# Nanobody substitutions against an HPr domain-containing protein

The target was an HPr domain-containing protein from Pseudomonadota.

Target sequence: MYGRSAPICFHHRGAGLPFSVTGTDGPGGPSRPLPRIHSGASVKLEREIEVINRLGLHARACASLVKAAVQFSSTIALKHDGQSCDAKSIMGLMMLAATQGTRLTLVVEGEDSQQAVSRIVELFSDRFGEEE

Starting nanobody, numbered sequentially along the chain: QVQLVESGGGLVQPGGSLRLSCAASGFSENVILEGWFRQDPGKEREFVAALDVSTGMTAYADSVKGRFTISRDNAKNTLYLQMNNPKPEDTAVYYCARLEDYPYYDYYDDFDYWGQGTQVTVSS

Predicted structure:
């Protein structure tokens, strides 16, 4: 049983512009650059990800995601259709109602943001440990 | 193992009220999320309400917002659903469900534990 249409995620105010799918290989087009490490600075990273497990972000998958996300000091958000949810909040994640095939924007900001992105992308790619 | 037992179901008139209880017993890990679901015969189970145990944040299905209230008594380890102004379409078997922090189990269901259900019938 996935999340509901009940609004638990805040409307994204658009403090940054809506994020488009990042560039693909075009003539001279940019590849996704490696994040730069600044001494003593917080790094903000954005990544497009897709929900590929059959059940999507159901309660157990959301719990697994929260468990991974809370290991990092960075802020971690998932965005879909203008809504942004804290990935450290199980209620927020459930309310995204992200089903299989849903594309999300992962936004991570903090001193450990690179490690956080890698871990979260791995979880999604591994179907949260589910066989399908 | 945790056991969840619903009670408080029955026949209610439209516009009345009913309170469902879900008492939990048995050895338990940390509770993450609890909720109420309902099912009509021959239909899929439908989300009604949920509560994040650590923050107290709640969520409701649109069809019950403003009429139903989920709450929890931590001392009694009991989850409640207050059903005000019920309508005939609220007639269903109601189930409580619980998600715990389980380091040793791999579940593919939405929740770790489900009650056996309690019938609510709203007369038309």
């Amino acid at each position: 049983m996935y999340g509901r249409s009940a609004p638990i995620c805040f409307h994204h105010r658009g403090a940054g512009l809506p994020f488009s799918v990042t560039g693909t290989d075009g003539p001279g087009g940019p590849s996704r650059p490696l994040p730069r490490i600044h001494s003593g600075a917080s790094v903000k990273l954005e990544r497009e990800i897709e929900v590929i497990n059959r059940l999507g972000l159901h309660a157990r998958a959301c719990a697994s995601l929260v468990k991974a996300a809370v290991q990092f000091s960075s802020t971690i958000a998932l965005k879909h259709d203008g809504q942004s949810c804290d990935a450290k909040s199980i209620m927020g994640l459930m309310m995204l109602a992200a089903t299989q095939g849903t594309r999300l924007t992962l936004v991570v900001e903090g001193e450990d943001s690179q490690q956080a992105v890698s871990r979260i992308v791995e979880l999604f790619s591994d179907r949260f440990g589910e066989e399908e | 193992q945790v056991q969840l037992v619903e009670s408080g179901g029955g026949l209610v008139q439209p516009g009345g009220s009913l309170r469902l209880s879900c008492a939990a017993s048995g050895f338990s890990e940390n509770v993450i999320l609890e909720g109420w679901f309902r099912q009509d015969p021959g239909k899929e189970r439908e989300f009604v309400a949920a509560l994040d145990v650590s923050t107290g944040m709640t969520a409701y299905a649109d069809s019950v917002k403003g009429r139903f209230t989920i709450s929890r008594d931590n001392a009694k380890n009991t989850l409640y659903l207050q059903m005000n102004n019920p309508k005939p379409e609220d007639t269903a078997v109601y189930y409580c469900a619980r998600l715990e922090d389980y380091p040793y189990y791999d579940y593919y269901d939405d929740f770790d534990y489900w009650g056996q259900g309690t019938q609510v019938t709203v007369s038309s």

All structures and changes in binding described here were computed, not measured.

## A59F+D106E

The A59F+D106E mutant scored far below the starting design. Binder Ala59, in CDR2, had rested against target Met91, while Asp106 in CDR3 had no steady partner. The mutant could not be placed reliably on the target. A phenyl ring may have been too bulky beside Met91, though the two substitutions were not separated.

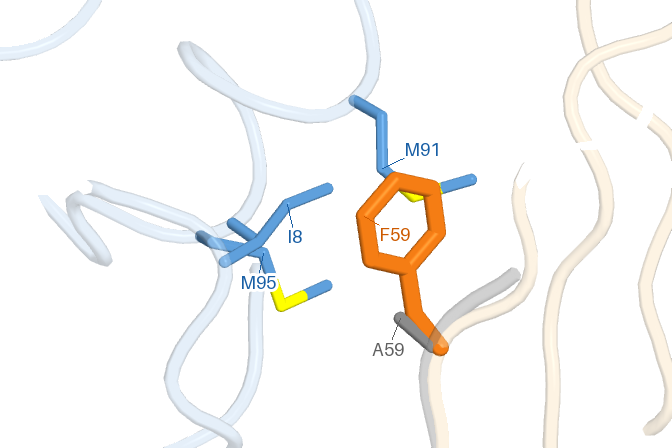
A59F laid onto the earlier pose near target Ile8, Met91 and Met95, with the old side chain gray, the new one orange and target residues blue. Dashes in these pictures mark polar contacts in a single prediction; the discussion ignores those that don't recur across predictions.

## L33F

L33F greatly reduced predicted binding. Leu33 in CDR1 had made a hydrophobic contact with target Ile90, and with phenylalanine there no dependable pose emerged. Since both side chains are nonpolar, the likely problem was shape: a rigid ring may not fit where a smaller, branched chain did.

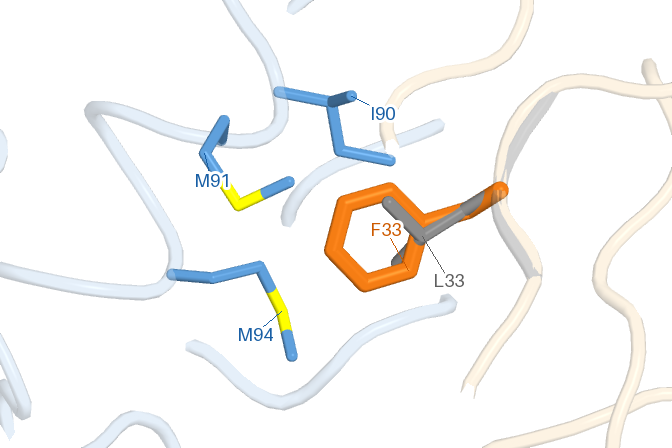
L33F laid onto the earlier pose, with target Ile90, Met91 and Met94.

## A59M+D110Q

A59M+D110Q was predicted to destabilize the complex severely, and its binding mode was uncertain. Binder Ala59 had lain against target Met91, and Asp110 in CDR3 had grazed target His58, Ala59 and Arg60. A second large residue at binder position 59 again suggested crowding, but losing a negative charge near Arg60 could also have mattered.

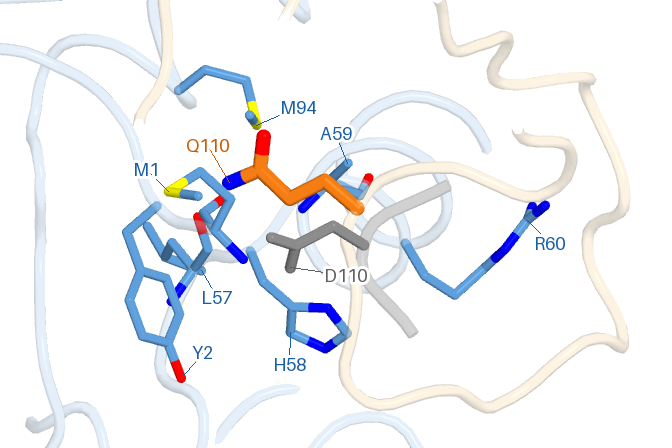
D110Q laid onto the earlier pose, near target His58, Ala59 and Arg60.

## A50G+Y108W

With A50G+Y108W, predicted binding was essentially unchanged, and the starting design was kept. Removing the methyl group of Ala50 in CDR2 left only a faint contact with target Met91. Trp108 in CDR3 brushed target Leu55, as the tyrosine had. The pose shifted, bringing binder Leu33 against Met91, Phe47 against Met95 and Leu99 against Arg60, which may have offset the loss.

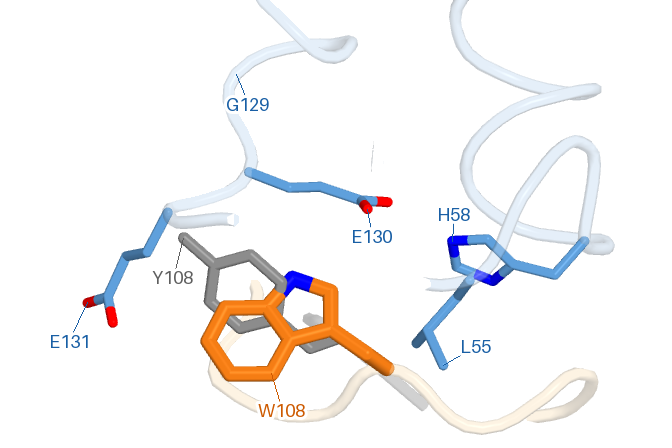
Y108W with target Leu55, His58, Glu130 and Glu131.

## I32Q+D106L

I32Q+D106L was far inferior to the starting design by the score. Ile32 in CDR1 had leaned on target Ile90, whereas Asp106 had no lasting contact. No reliable complex was modelled. A polar amide is a poor match for an isoleucine surface, which could explain the result, although leucine at 106 might also have disturbed CDR3.

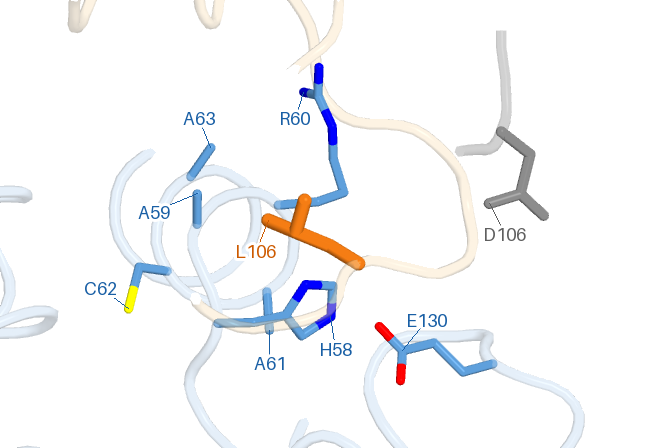
D106L laid onto the earlier pose, near target His58, Ala59, Arg60 and Glu130.

## D52Y+Y107Q

Predicted binding fell sharply with D52Y+Y107Q. Asp52 in CDR2 had lightly touched target Ile90 and Met91, and Tyr107 in CDR3 had skimmed Arg60. The mutant had no well-defined pose. Tyrosine may have needed more room than position 52 offered, but such light contacts did not explain so large a loss.

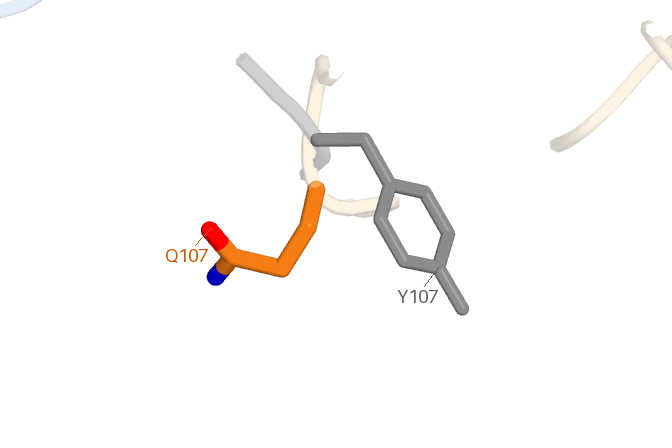
Y107Q laid onto the earlier pose, with no target residue close enough to be drawn.

## E100K

The E100K mutant scored below the starting design and could not be docked with confidence. Glu100 in CDR3 had no steady target contact, so no specific bond accounted for this. Charge was a plausible cause: nearby Asp101 and Asp112 formed salt bridges with target Lys67 and Arg60, and a lysine would make the loop less complementary to those positive residues.

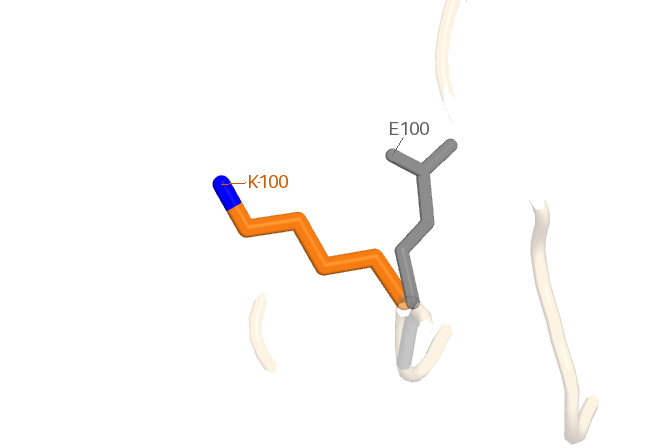
E100K, with no target residue near enough to be shown.

## Y107R+D110I

Y107R+D110I reduced predicted binding and left the pose uncertain. Both original residues had sat at the edge of target Arg60, with Asp110 also near target His58 and Ala59. Together the substitutions added a positive charge and removed a negative one, which probably suited the arginine poorly.

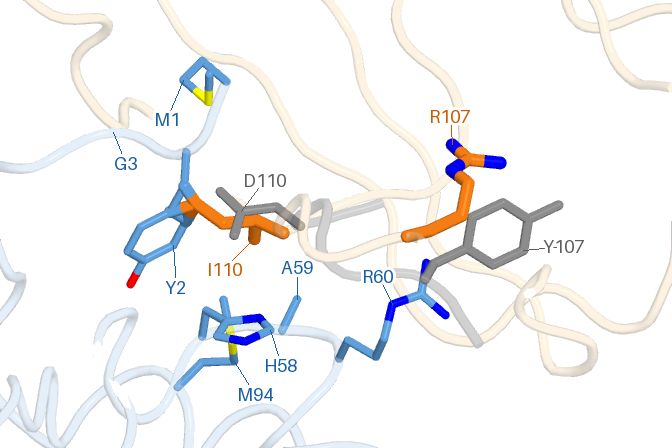
Y107R+D110I, with target His58, Ala59, Arg60 and Met94.

## L99K+D110S

L99K+D110S scored far below the starting design, which therefore remained the best design so far. Leu99 in CDR3 had covered target Ala59, with Asp110 loosely alongside. The mutant found no trustworthy pose. Lysine would put a charge against a nonpolar contact next to Arg60, and serine removed an acid there, so either could have contributed.

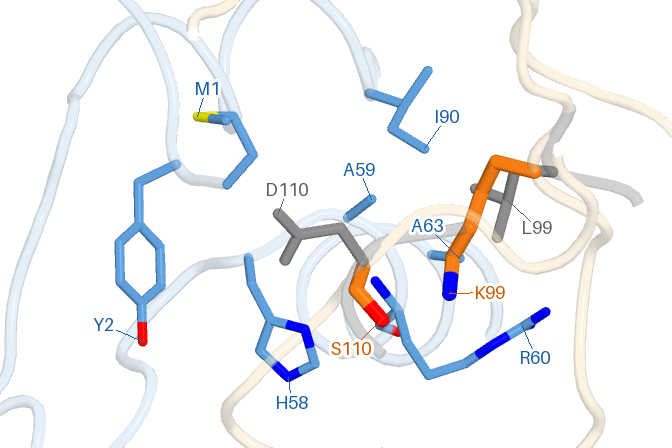
L99K+D110S laid onto the earlier pose, with target His58, Ala59, Arg60 and Ile90.

## M57E+Y102S

M57E+Y102S improved predicted binding and became the best design so far. Met57 in CDR2 had lain against target Met91. Glu57 kept that contact and added a hydrogen bond to target Ser89, plausibly because glutamate offers a nonpolar stem with an acceptor at its tip. In CDR3, Tyr102 had lacked a steady partner, and Ser102 only grazed target Arg60. The pose shifted and binder Asp52 settled against Ile90. The new hydrogen bond was an attractive explanation, but neither substitution was tested alone.

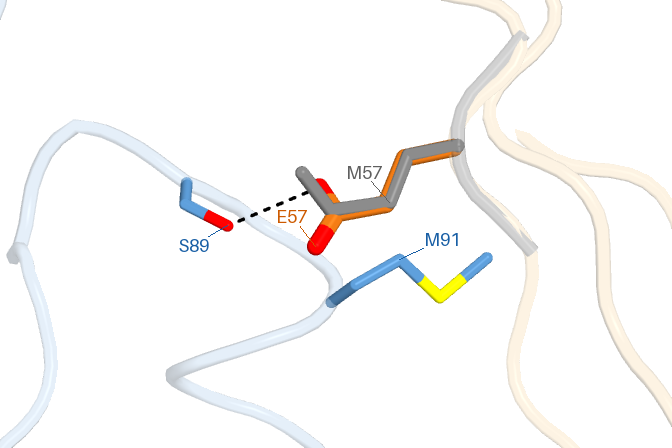
M57E with target Ser89 and Met91, the old binder laid onto the new pose.

## L51F+E100S

L51F+E100S was inferior by the score to the design carrying Glu57 and Ser102. Position 51 in CDR2 made only a marginal contact with target Met91 as either residue. Glu100 had brushed target Arg60, and Ser100 hydrogen-bonded to it through the binder backbone. However, the pose shifted, breaking the salt bridge from binder Asp101 to Lys67 and the contact of Trp114 with Ile8. Those losses may have outweighed the new bond.

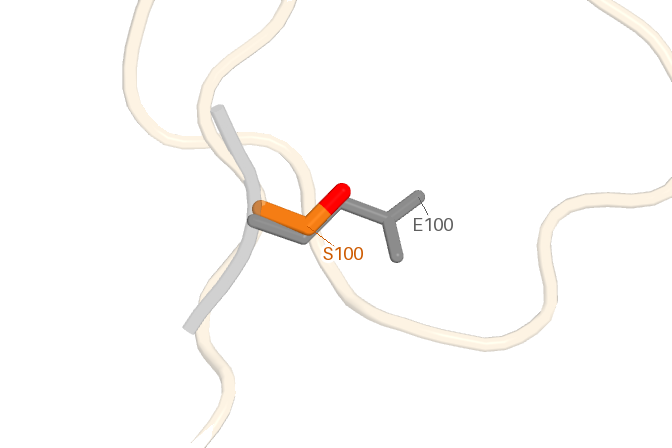
E100S, with no target residue within drawing range.

## L99M

L99M was predicted to stabilize the complex and was carried forward. Leu99 had contacted target Ala59, whereas Met99 lay against both Ala59 and Arg60. Its longer, flexible chain probably followed this helical surface better while staying nonpolar. As the pose adjusted, binder Ile32 met target Ala63, binder Ala59 met Phe10, and Tyr107 hydrogen-bonded to the backbone of Glu131. Binder Phe111 left target Ala59 and Trp114 left Ile8, so the gain came with a wider rearrangement.

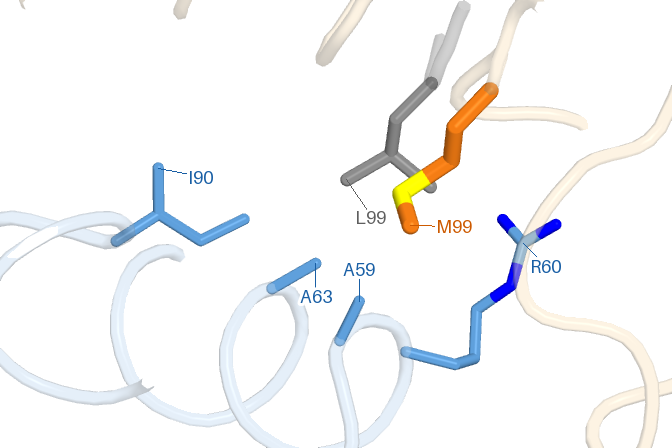
L99M with target Ala59, Arg60, Ala63 and Ile90.

## M99L+D110V

M99L+D110V scored far below the Met99 design. By then, Asp110 was hydrogen-bonding to target His58 and to the backbone of Ala59 and Arg60. Val110 touched target Pro7, His58 and Ala59 but made none of those bonds. Leu99 still reached Ala59 and Arg60. In the shifted pose, binder Tyr108 left Leu55, and Tyr107 traded the backbone of Glu131 for its side chain. Restoring leucine undid the previous gain, but the size of the drop suggested a further cost from losing the aspartate's bonds.

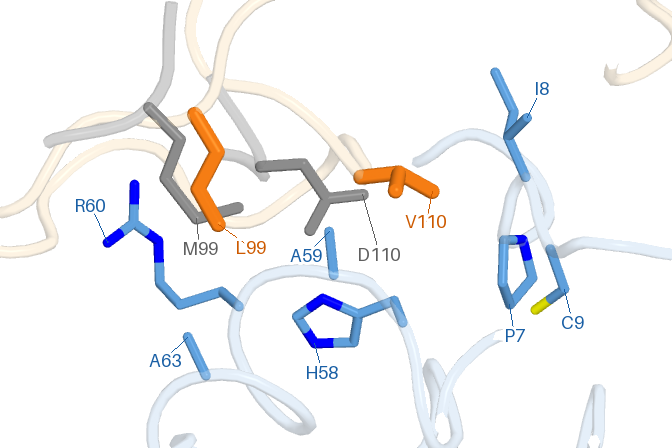
M99L+D110V with target Pro7, His58, Ala59 and Arg60.

## A50L+Y105S

The A50L+Y105S mutant scored above the Met99 design and replaced it as the best design so far. Leu50 contacted target Met91 as alanine had, presumably offering it more hydrophobic surface. In CDR3, Tyr105 had rested on target Arg60, which Ser105 scarcely reached. The pose shifted, and binder Ala59 lost its contact with Phe10. A snugger fit at Met91 or less crowding at Arg60 could have helped, but the contacts did not settle which.

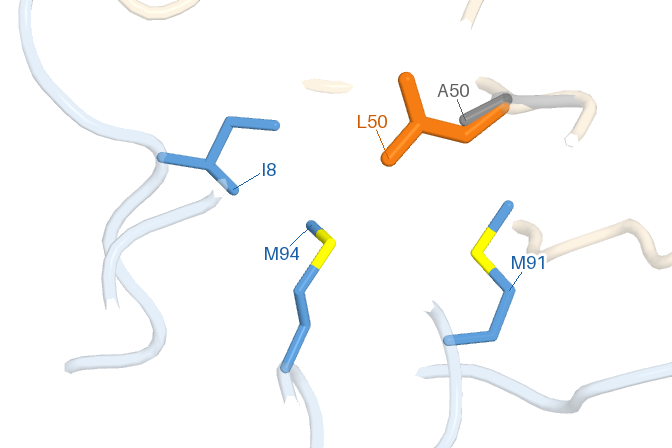
A50L with target Ile8, Met91 and Met94, the old binder laid onto the new pose.

## E57M+Y108P

E57M+Y108P greatly reduced predicted binding relative to the best design so far, and no dependable pose remained. Methionine could not reproduce the hydrogen bond from Glu57 to target Ser89. Tyr108 had by now come to lie against target Arg4 and Leu55 and to hydrogen-bond with Glu132. Proline removed both its ring and its hydroxyl and would constrain the CDR3 backbone, so both substitutions were plausible causes.

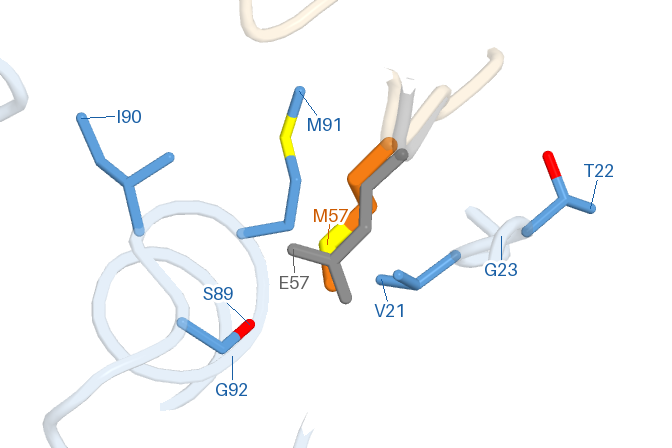
E57M laid onto the earlier pose, near target Ser89, Ile90 and Met91.

## A59D+D112F

A59D+D112F was predicted to destabilize the complex strongly, and the mutant could not be positioned with confidence. Binder Ala59 had been resting against target Phe19, an unwelcoming neighbor for a carboxylate. Asp112 in CDR3 had formed a salt bridge with target Arg60, which phenylalanine cannot make. Each substitution thus seemed to oppose the chemistry of its site.

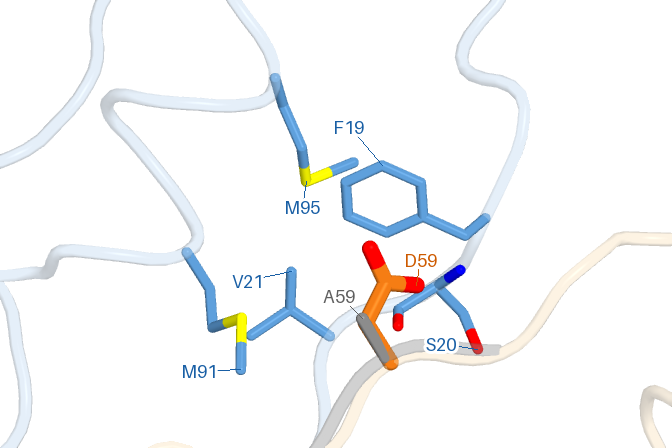
A59D laid onto the earlier pose, near target Phe19, Met91 and Met95.

## M99L+F111Q

M99L+F111Q scored below the best design so far and adopted a different pose. Leu99 kept the contacts with target Ala59 and Arg60. Phe111 in CDR3 had lain against target Ile8, but Gln111 found no steady partner. Losing that hydrophobic contact may have hurt, although leucine had already been inferior to methionine at 99 and might account for the result.

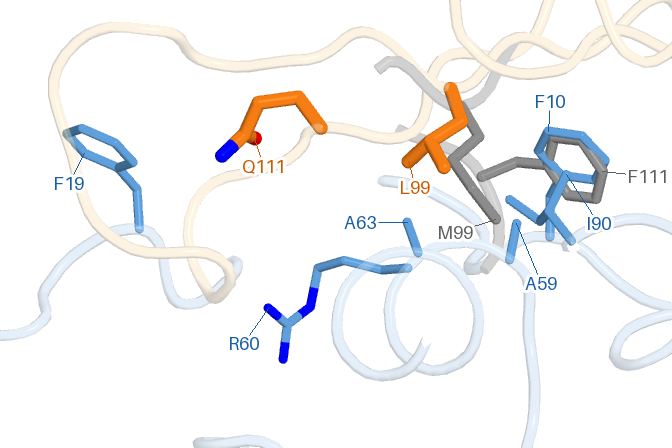
M99L+F111Q with target Phe10, Phe19, Ala59 and Arg60, the old binder laid onto the new pose.

## What the target favors

The best design overall carried A50L+M57E+L99M+Y102S+Y105S. It scored far above the starting nanobody, and its interface was modelled with confidence.

Final sequence: QVQLVESGGGLVQPGGSLRLSCAASGFSENVILEGWFRQDPGKEREFVALLDVSTGETAYADSVKGRFTISRDNAKNTLYLQMNNPKPEDTAVYYCARMEDSPYSDYYDDFDYWGQGTQVTVSS

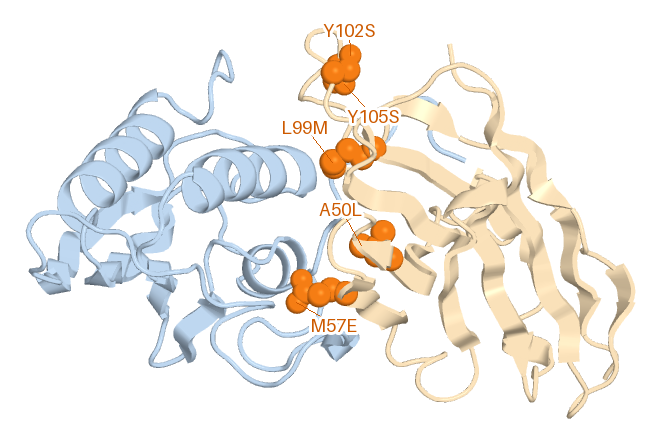
The final complex, with the target pale blue, the binder pale orange and side chains that differ from the start as orange spheres.

Around target Ile90 and Met91, the predictions favored aliphatic side chains, with binder Leu33 against the former and Leu50 against the latter. Glu57 combined contact with Met91 and a hydrogen bond to Ser89. Nearby nonpolar contacts paired binder Ile32 with target Ala63, and binder Phe47 and Ala59 with Phe19.

Around target Arg60, the predictions favored an acidic CDR3 with a flexible hydrophobic residue at 99, where methionine outscored leucine. Binder Asp112, Asp101 and Asp109 formed salt bridges with Arg60, Lys67 and Arg4, respectively, and Asp110 hydrogen-bonded to His58 and the adjoining backbone. Aromatic residues extended the interface, with binder Tyr107 and Tyr108 on target Leu55 and Phe111 on Ile8, while small serines sufficed at 102 and 105.

The clearest things to avoid, by these predictions, were phenylalanine at binder position 33 and lysine at 100, each tested alone. Paired substitutions also argued, less directly, against large or charged residues at binder position 59, added positive charge elsewhere in CDR3, proline at 108, and replacing Asp110 or Asp112.